# A minibinder against a staphylococcal LytTR-type domain

## The starting complex

The target was an HTH LytTR-type domain-containing protein from Staphylococcus, possibly represented here by a single domain.

Target sequence: MKVNCYFNQDEEDERVEIYAKDASQKIKEIIACAEQDETLTTLTGKNQYQRVFQVPIEEVLQIKAENKKLYAWTSTQCLHISKPLYELEEILPHYFIRISKSEILNIRNIKYLSVGANGMIHITLTHGEATYSSRRYLKKLKARLKL

Starting design, a 71-residue minibinder: QSEPLRIIARKTKKLLKKMKAGKATEPEQKKAKFYKRHLAAQGIEAGTPEAKEVARLEKEIEEVLEKAKQQ

Co-folded model of the target and the binder:
């Protein structure tokens, strides 16, 4: 399949043009992807009683691995998330950023930053938790926060 | 399999030990308030061992936060 990509900073409307004899399964998958709503509004998780909750994504403060499982923290809930971090990184809104192999952070929840030992950035969250960006993720975090 | 309540309780106990051992810092006080809200939000059935543990931890949080206000 031949793919041509054209990028223009003045383009107001994104479009995908498909030229094919028929809609093959691959073409149908491309169409479905182009027609998806790309903005997630809720995240689904389970509490300790296996009750399912859909929480507004903007209410999620952080997503962190504990004992090889992922938990999303809001101001009142800690919910088990079945999706892996790499998948979450791809689907979450841009105000979420991966800061380590085990953690994605809502940047709106950052209270302040400080430079730690060996050049890592220590991050204090609005609810008092502290974490750090590992060296691998530091460049992306600095760029996102305009440091 | 770890459960959210077990995680919150473990973090609360660790924080309480640290706050009782010295002068409670402002981030520790904020974290204690955060954990107290999470404990209160668990919706645990009254009269269970889990409800007693949650009530005990909430009371201990209140005590350390009150002590910190007097320092």

All structures and effects on binding were model predictions, untested by any assay.

The binder met the target through two helices. In helix 1, Pro4, Ile7 and Ile8 packed on a largely strand-built surface that included the target's Tyr71, Trp73 and Cys78, while Arg10 and Lys11 formed salt bridges to its Glu66. Helix 2 ran from the target's His127 and Glu129, past Trp73 and the Ser75–Thr76 loop, to Gln48. Along it, the binder's Phe34 and His38 both touched Trp73, and His38 hydrogen-bonded to the neighboring target backbone.

Each step introduced mutations into the parent, the best design up to that point. Mutated positions always belong to the binder.

## The middle of helix 2

Step 1 introduced Phe34→Ile, replacing a ring that packed against the target's Leu61, Trp73, Thr74, Ser75 and His127. The variant ranked worse, and the parent was kept. It could not be placed on the target with confidence. Isoleucine is hydrophobic too, but its compact, branched shape probably could not cover the same surface as a flat ring.

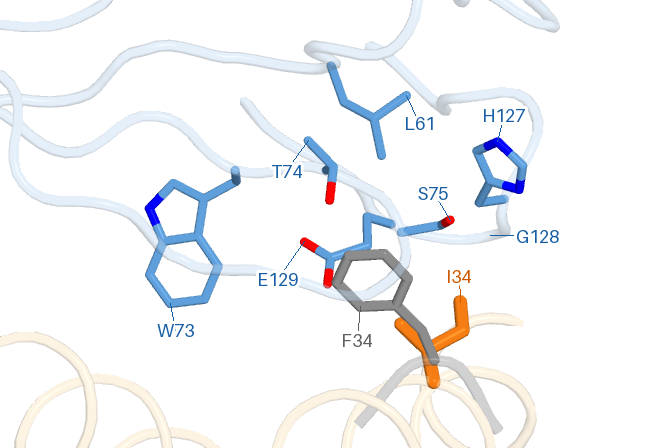
Phe34→Ile near the target's Leu61, Trp73 and His127, with the old side chain in gray, the new one in orange and target residues in blue. The close-ups each come from a single predicted structure, whose polar contacts are dashed; a bond that most other predictions lack is treated as absent in the text.

Step 2 exchanged the same ring through Phe34→Asn. This variant underperformed in silico and was set aside. Its binding mode was uncertain, but a short polar amide would be expected to supply little of the packing that phenylalanine made with the target's Leu61 and Trp73.

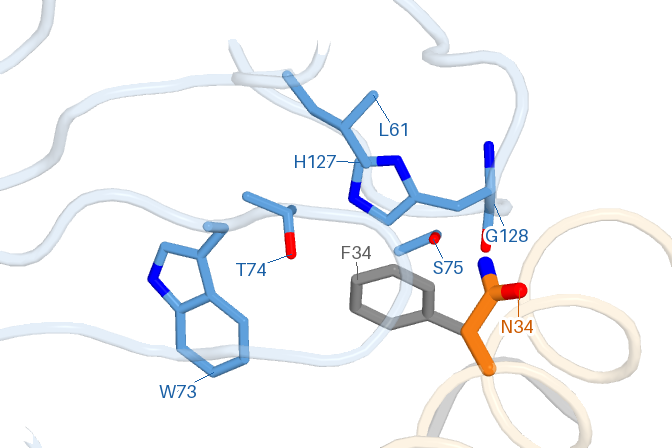
Phe34→Asn, overlaid on the parent's pose, with the target's Leu61, Trp73 and His127.

## The face of helix 1

Ile7, which lay against the target's Glu66, Tyr71 and Trp73, was changed in step 3 by Ile7→Tyr. The calculation disfavored the mutation. No reliable pose emerged, possibly because a long, rigid phenol did not fit the space that isoleucine occupied beside the target's aromatic rings.

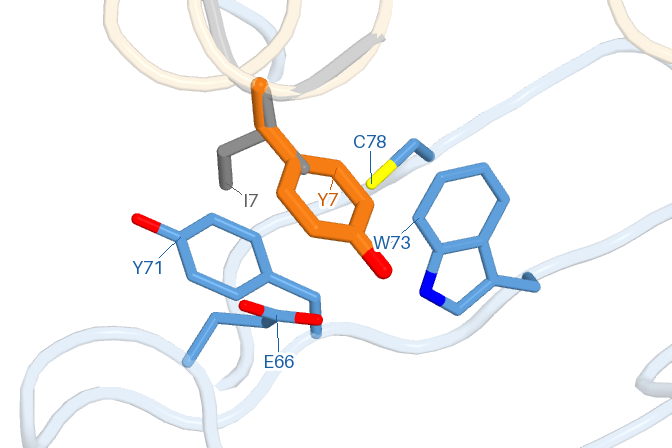
Ile7→Tyr, overlaid on the parent's pose, with the target's Glu66, Tyr71 and Trp73.

In step 4, Pro4→Asn replaced a residue near the start of helix 1 that touched the target's Asn47, Gln48, Tyr71 and Cys78. The design ranked worse and was dropped. Its placement was unresolved; asparagine may have given up proline's packing without reaching a useful hydrogen-bond partner.

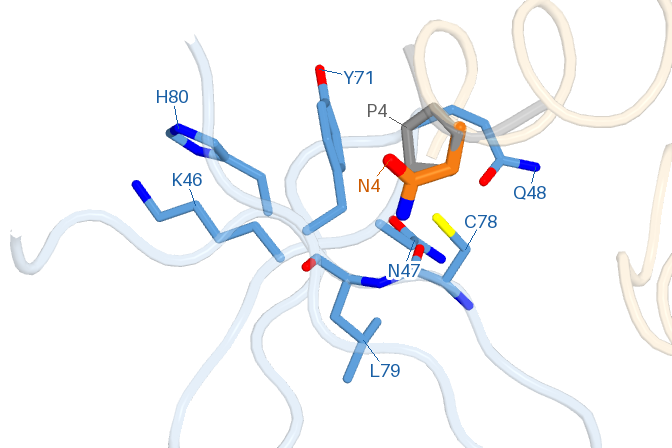
Pro4→Asn, overlaid on the parent's pose, with the target's Asn47, Gln48, Tyr71 and Cys78.

Step 5 tested Lys11→Arg, where lysine paired with the target's Glu66 and rested on Trp73. The ranking was essentially unchanged, so lysine stayed. Arginine kept these contacts and added a salt bridge to the target's Glu129, but also came close to its Lys64. The extra attraction and repulsion may have offset each other.

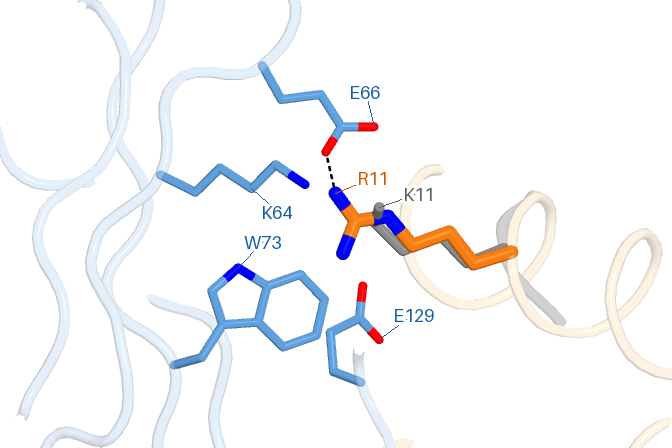
Lys11→Arg with the target's Lys64, Glu66, Trp73 and Glu129.

Step 6 applied Glu3→Leu to a residue that only grazed the target's Tyr71. The variant underperformed in silico and was not retained. It lacked a dependable pose, and so slight an original contact did not explain the loss.

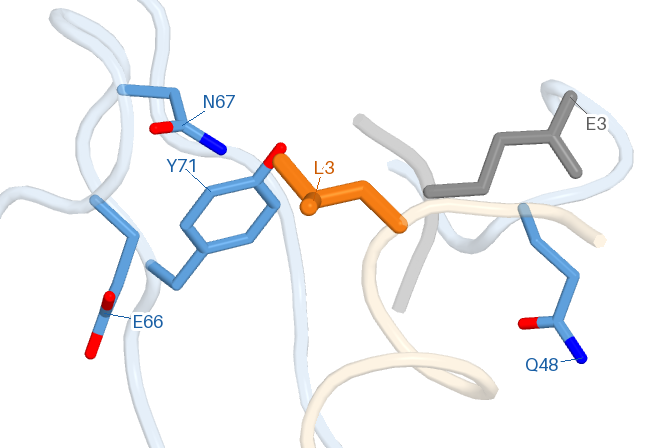
Glu3→Leu with the target's Gln48, Glu66, Asn67 and Tyr71.

Step 7 returned to the isoleucine lying on the target's Glu66, Tyr71 and Trp73, with Ile7→Thr. The calculation favored the parent. The variant's position on the target was uncertain. Threonine preserves the branching of isoleucine but is smaller and more polar, suggesting that branching alone could not sustain the packing.

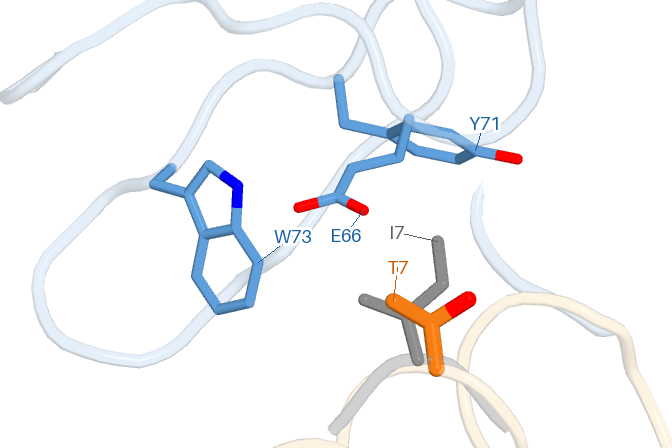
Ile7→Thr, overlaid on the parent's pose, with the target's Glu66, Tyr71 and Trp73.

## Contacts with the target's Gln48 and Trp73

In step 8, Gln42→Met replaced the glutamine at the end of helix 2 that hydrogen-bonded to the target's Gln48. The modelled interface improved, and the variant became the parent. Methionine packed against Gln48 and hydrogen-bonded to it through the binder's backbone. The binder's Ile44 gained contact with the target's Gln48 and Tyr49, while Ala41 lost its contact with Thr76. A flexible nonpolar side chain may have helped this end of the helix settle against the target loop.

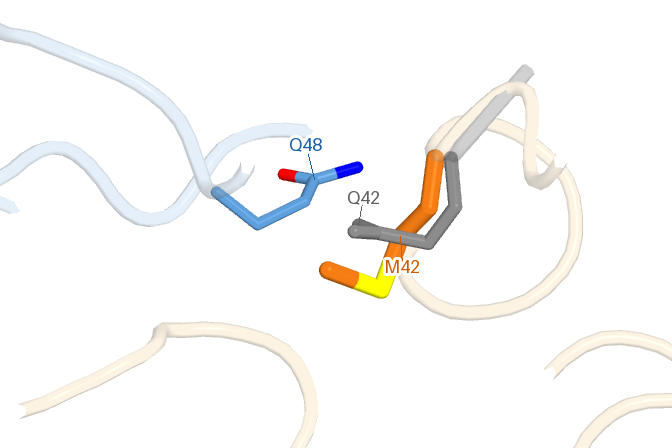
Gln42→Met with the target's Gln48.

Step 9 introduced Ile8→Trp in helix 1, where isoleucine packed on the target's Trp73. The variant ranked far worse and was discarded. No convincing pose was found. The bulky indole probably needed more room than was available between the helix and Trp73.

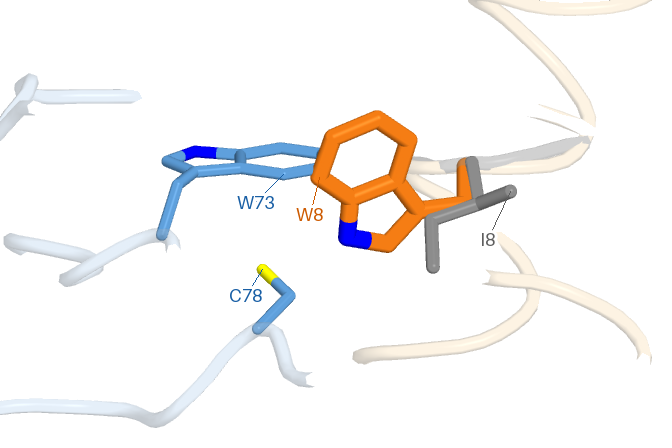
Ile8→Trp, overlaid on the parent's pose, with the target's Trp73 and Cys78.

## Helix 2 beside the target's Lys111 and His127

Step 10 made the mutation Pro27→Asp, early in helix 2, where proline had only marginal contact with the target's Gly128. The variant outperformed the parent in silico and replaced it. Aspartate formed a salt bridge with the target's Lys111 and a hydrogen bond with Tyr112. A negative charge likely suited this spot, particularly as the binder's own Lys30 had lain near Lys111 from the start.

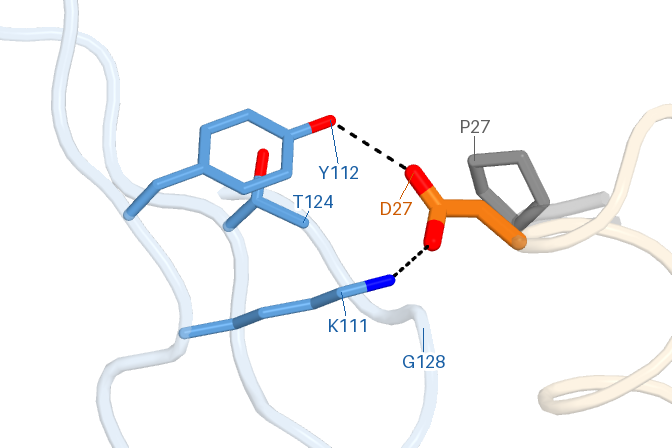
Pro27→Asp with the target's Lys111, Tyr112, Thr124 and Gly128.

Lys31 packed on the target's Gly128 and Glu129 and shared a backbone-to-backbone hydrogen bond with His127; step 11 shortened it by Lys31→Ala. The calculation favored this mutation, and it was carried forward. Alanine kept the backbone bond and the Gly128 contact. The binder's Tyr35 now packed on Glu129, and the Met42 backbone bonded to the target's Tyr49, although the Lys11–Glu66 salt bridge and Phe34–Trp73 contact between binder and target were lost. A small side chain may have let the helix seat more comfortably.

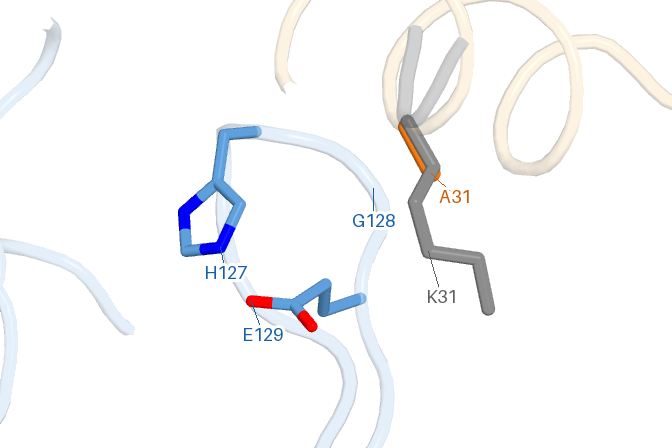
Lys31→Ala with the target's His127, Gly128 and Glu129.

Step 12 tested Phe34→Met, with the ring now resting on the target's Leu61, Ser75 and His127. The modelled interface deteriorated sharply, and phenylalanine was retained. Methionine touched the same residues; elsewhere, the binder's Ile8 lost contact with the target's Trp73, while Asp27 and Lys30 gained packing. These shifts did not readily explain so large a drop, but a flexible chain may have filled the site less well than a rigid ring.

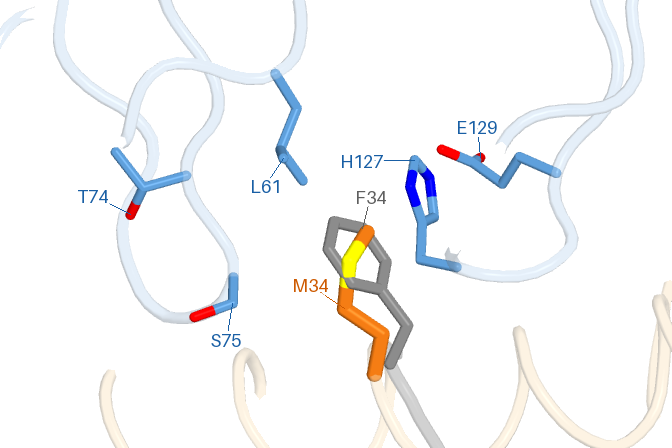
Phe34→Met with the target's Leu61, Ser75 and His127.

## The helices flanking the target's Trp73

In step 13, Ile8→Val trimmed the side chain that packed on the target's Trp73. The variant ranked level with the parent, which was kept. Valine still reached Trp73, and the binder's Lys11 regained its contacts with that ring and Glu66, but the backbone bonds from Met42 and Gly43 to the target's Tyr49 disappeared. The site apparently tolerated a slightly smaller aliphatic residue.

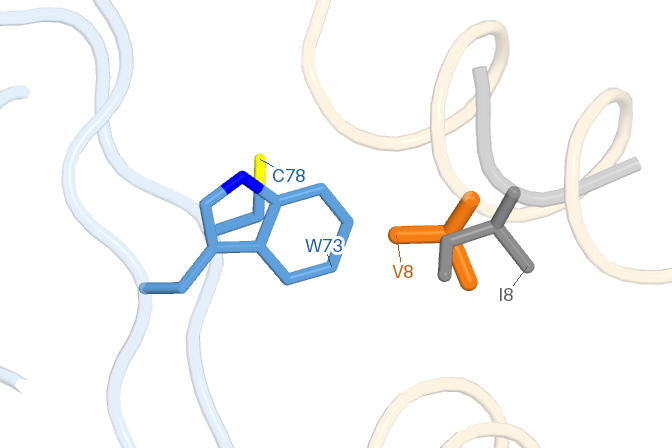
Ile8→Val with the target's Trp73 and Cys78.

Step 14 combined Ile7→Asn with Met42→Ser. The isoleucine had packed on the target's Glu66, Tyr71 and Trp73, and the methionine backbone had bonded to Gln48 and Tyr49. The pair was disfavored by the calculation and dropped. Asn7 hydrogen-bonded to Glu66 but lost the aromatic contacts, Ser42 kept only the Gln48 bond, and the binder's Arg10 lost its salt bridge to Glu66. Either mutation could have contributed.

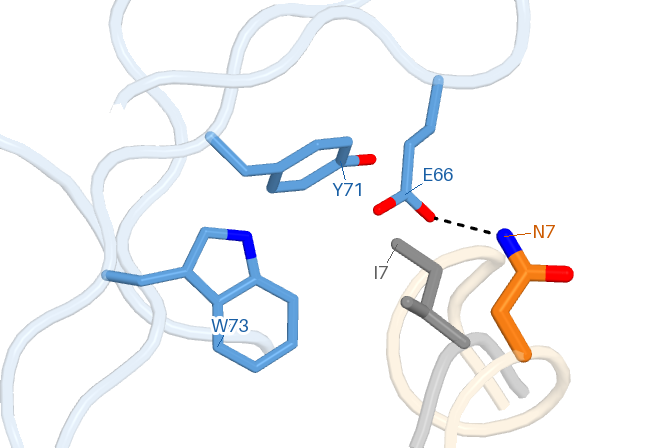
Ile7→Asn with the target's Glu66, Tyr71 and Trp73.

Step 15 replaced the same isoleucine on its own, through Ile7→Ser. The modelled interface deteriorated, leaving the parent in place. Serine also hydrogen-bonded to the target's Glu66, and again both the aromatic contacts and the binder's Arg10 salt bridge were lost. A new hydrogen bond seemed a poor exchange for nonpolar packing on Tyr71 and Trp73.

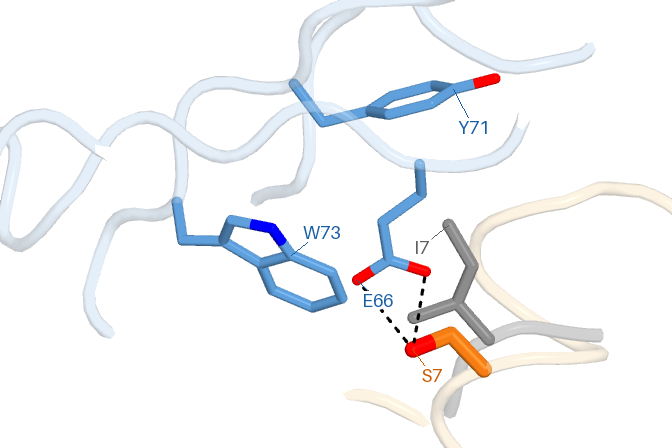
Ile7→Ser with the target's Glu66, Tyr71 and Trp73.

In step 16, Tyr35→Gln altered a helix 2 residue that both hydrogen-bonded to and packed on the target's Glu129. The calculation showed no clear preference, and tyrosine remained. Glutamine preserved the hydrogen bond, while the binder's Ala31 and Phe34 took up packing on Glu129. The ring therefore appeared dispensable when another donor was present.

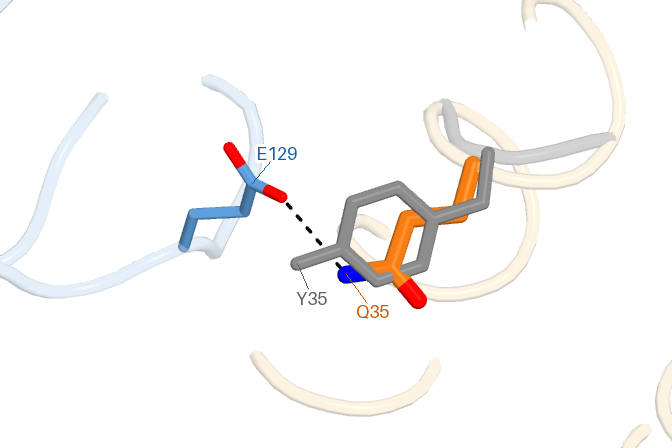
Tyr35→Gln with the target's Glu129.

Step 17 paired Glu3→Asn with Phe34→Gln, replacing residues that packed, respectively, on the target's Tyr71 and on its Leu61, Ser75 and His127. The design underperformed by a wide margin in silico and was discarded. It could not be positioned reliably. Loss of the ring was a plausible cause given the earlier results, but Glu3 had also been sensitive, and the effects could not be separated.

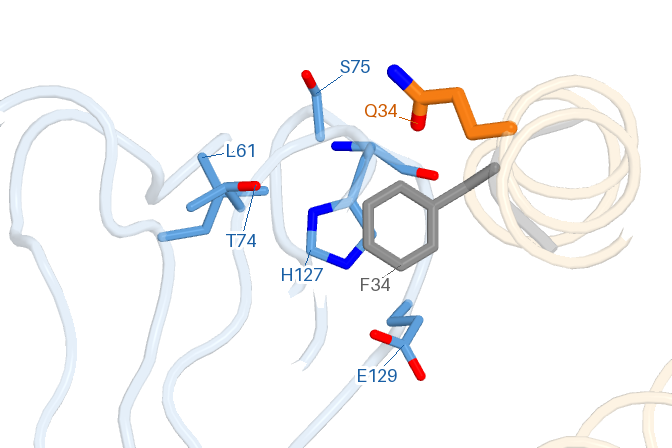
Phe34→Gln, overlaid on the parent's pose, with the target's Leu61, Ser75 and His127.

## Around the target's Gln48–Tyr49 loop

Step 18 combined Pro4→Gln with Ile44→Val. The proline had packed on the target's Gln48 and Cys78, and the isoleucine, in the loop after helix 2, had only brushed Tyr49. The variant ranked better and became the parent. Gln4 hydrogen-bonded to the target backbone at Lys46 and Cys78 and packed on Gln48, Tyr71 and Cys78, while the Val44 backbone bonded to Tyr49. The binder's Lys11 and Phe34 regained contact with Trp73. Glutamine may have reached partners that the shorter asparagine could not, but neither mutation was tested alone.

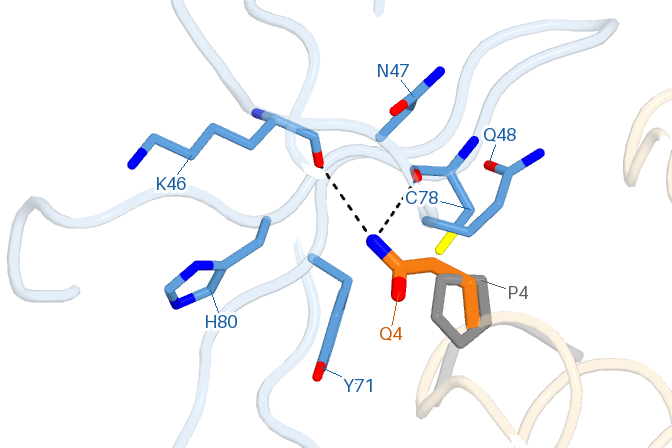
Pro4→Gln with the target's Lys46, Gln48, Tyr71 and Cys78.

## The resulting complex

The best design carried Pro4→Gln, Pro27→Asp, Lys31→Ala, Gln42→Met and Ile44→Val. It ranked far better than the starting design, and its interface was predicted with confidence.

Final sequence: QSEQLRIIARKTKKLLKKMKAGKATEDEQKAAKFYKRHLAAMGVEAGTPEAKEVARLEKEIEEVLEKAKQQ

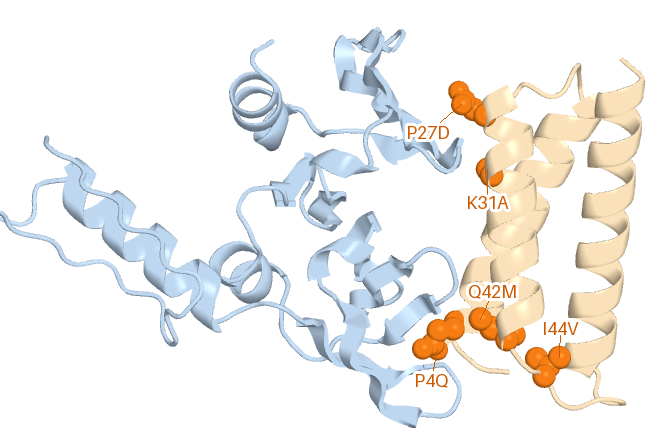
The whole final complex, with the target in pale blue, the binder in pale orange and side chains that differ from the start as orange spheres.

## What the target wants from a binder

The predictions favored closely fitted nonpolar side chains around the target's Leu61, Tyr71 and Trp73: phenylalanine at binder position 34, isoleucine at 7, and isoleucine or valine at 8. His38 also contacted this region, bonding to the target backbone, but was never varied.

Around that core, they favored aspartate at binder position 27, facing the target's Lys111 and Tyr112, and a small residue at 31, against His127 and Gly128. Tyrosine and glutamine served about equally at 35 as donors to Glu129, as did lysine and arginine at 11. Near the target's Gln48–Tyr49 loop, methionine was favored at 42, and glutamine at 4 together with valine at 44, with many of the hydrogen bonds involving backbone atoms.

The calculation argued against aliphatic or polar replacements for Phe34, small polar residues or tyrosine at 7, tryptophan at 8, asparagine at 4 and leucine at 3. In these models, new polar contacts tended to help at the edges of the interface, but did not compensate for lost packing at its center.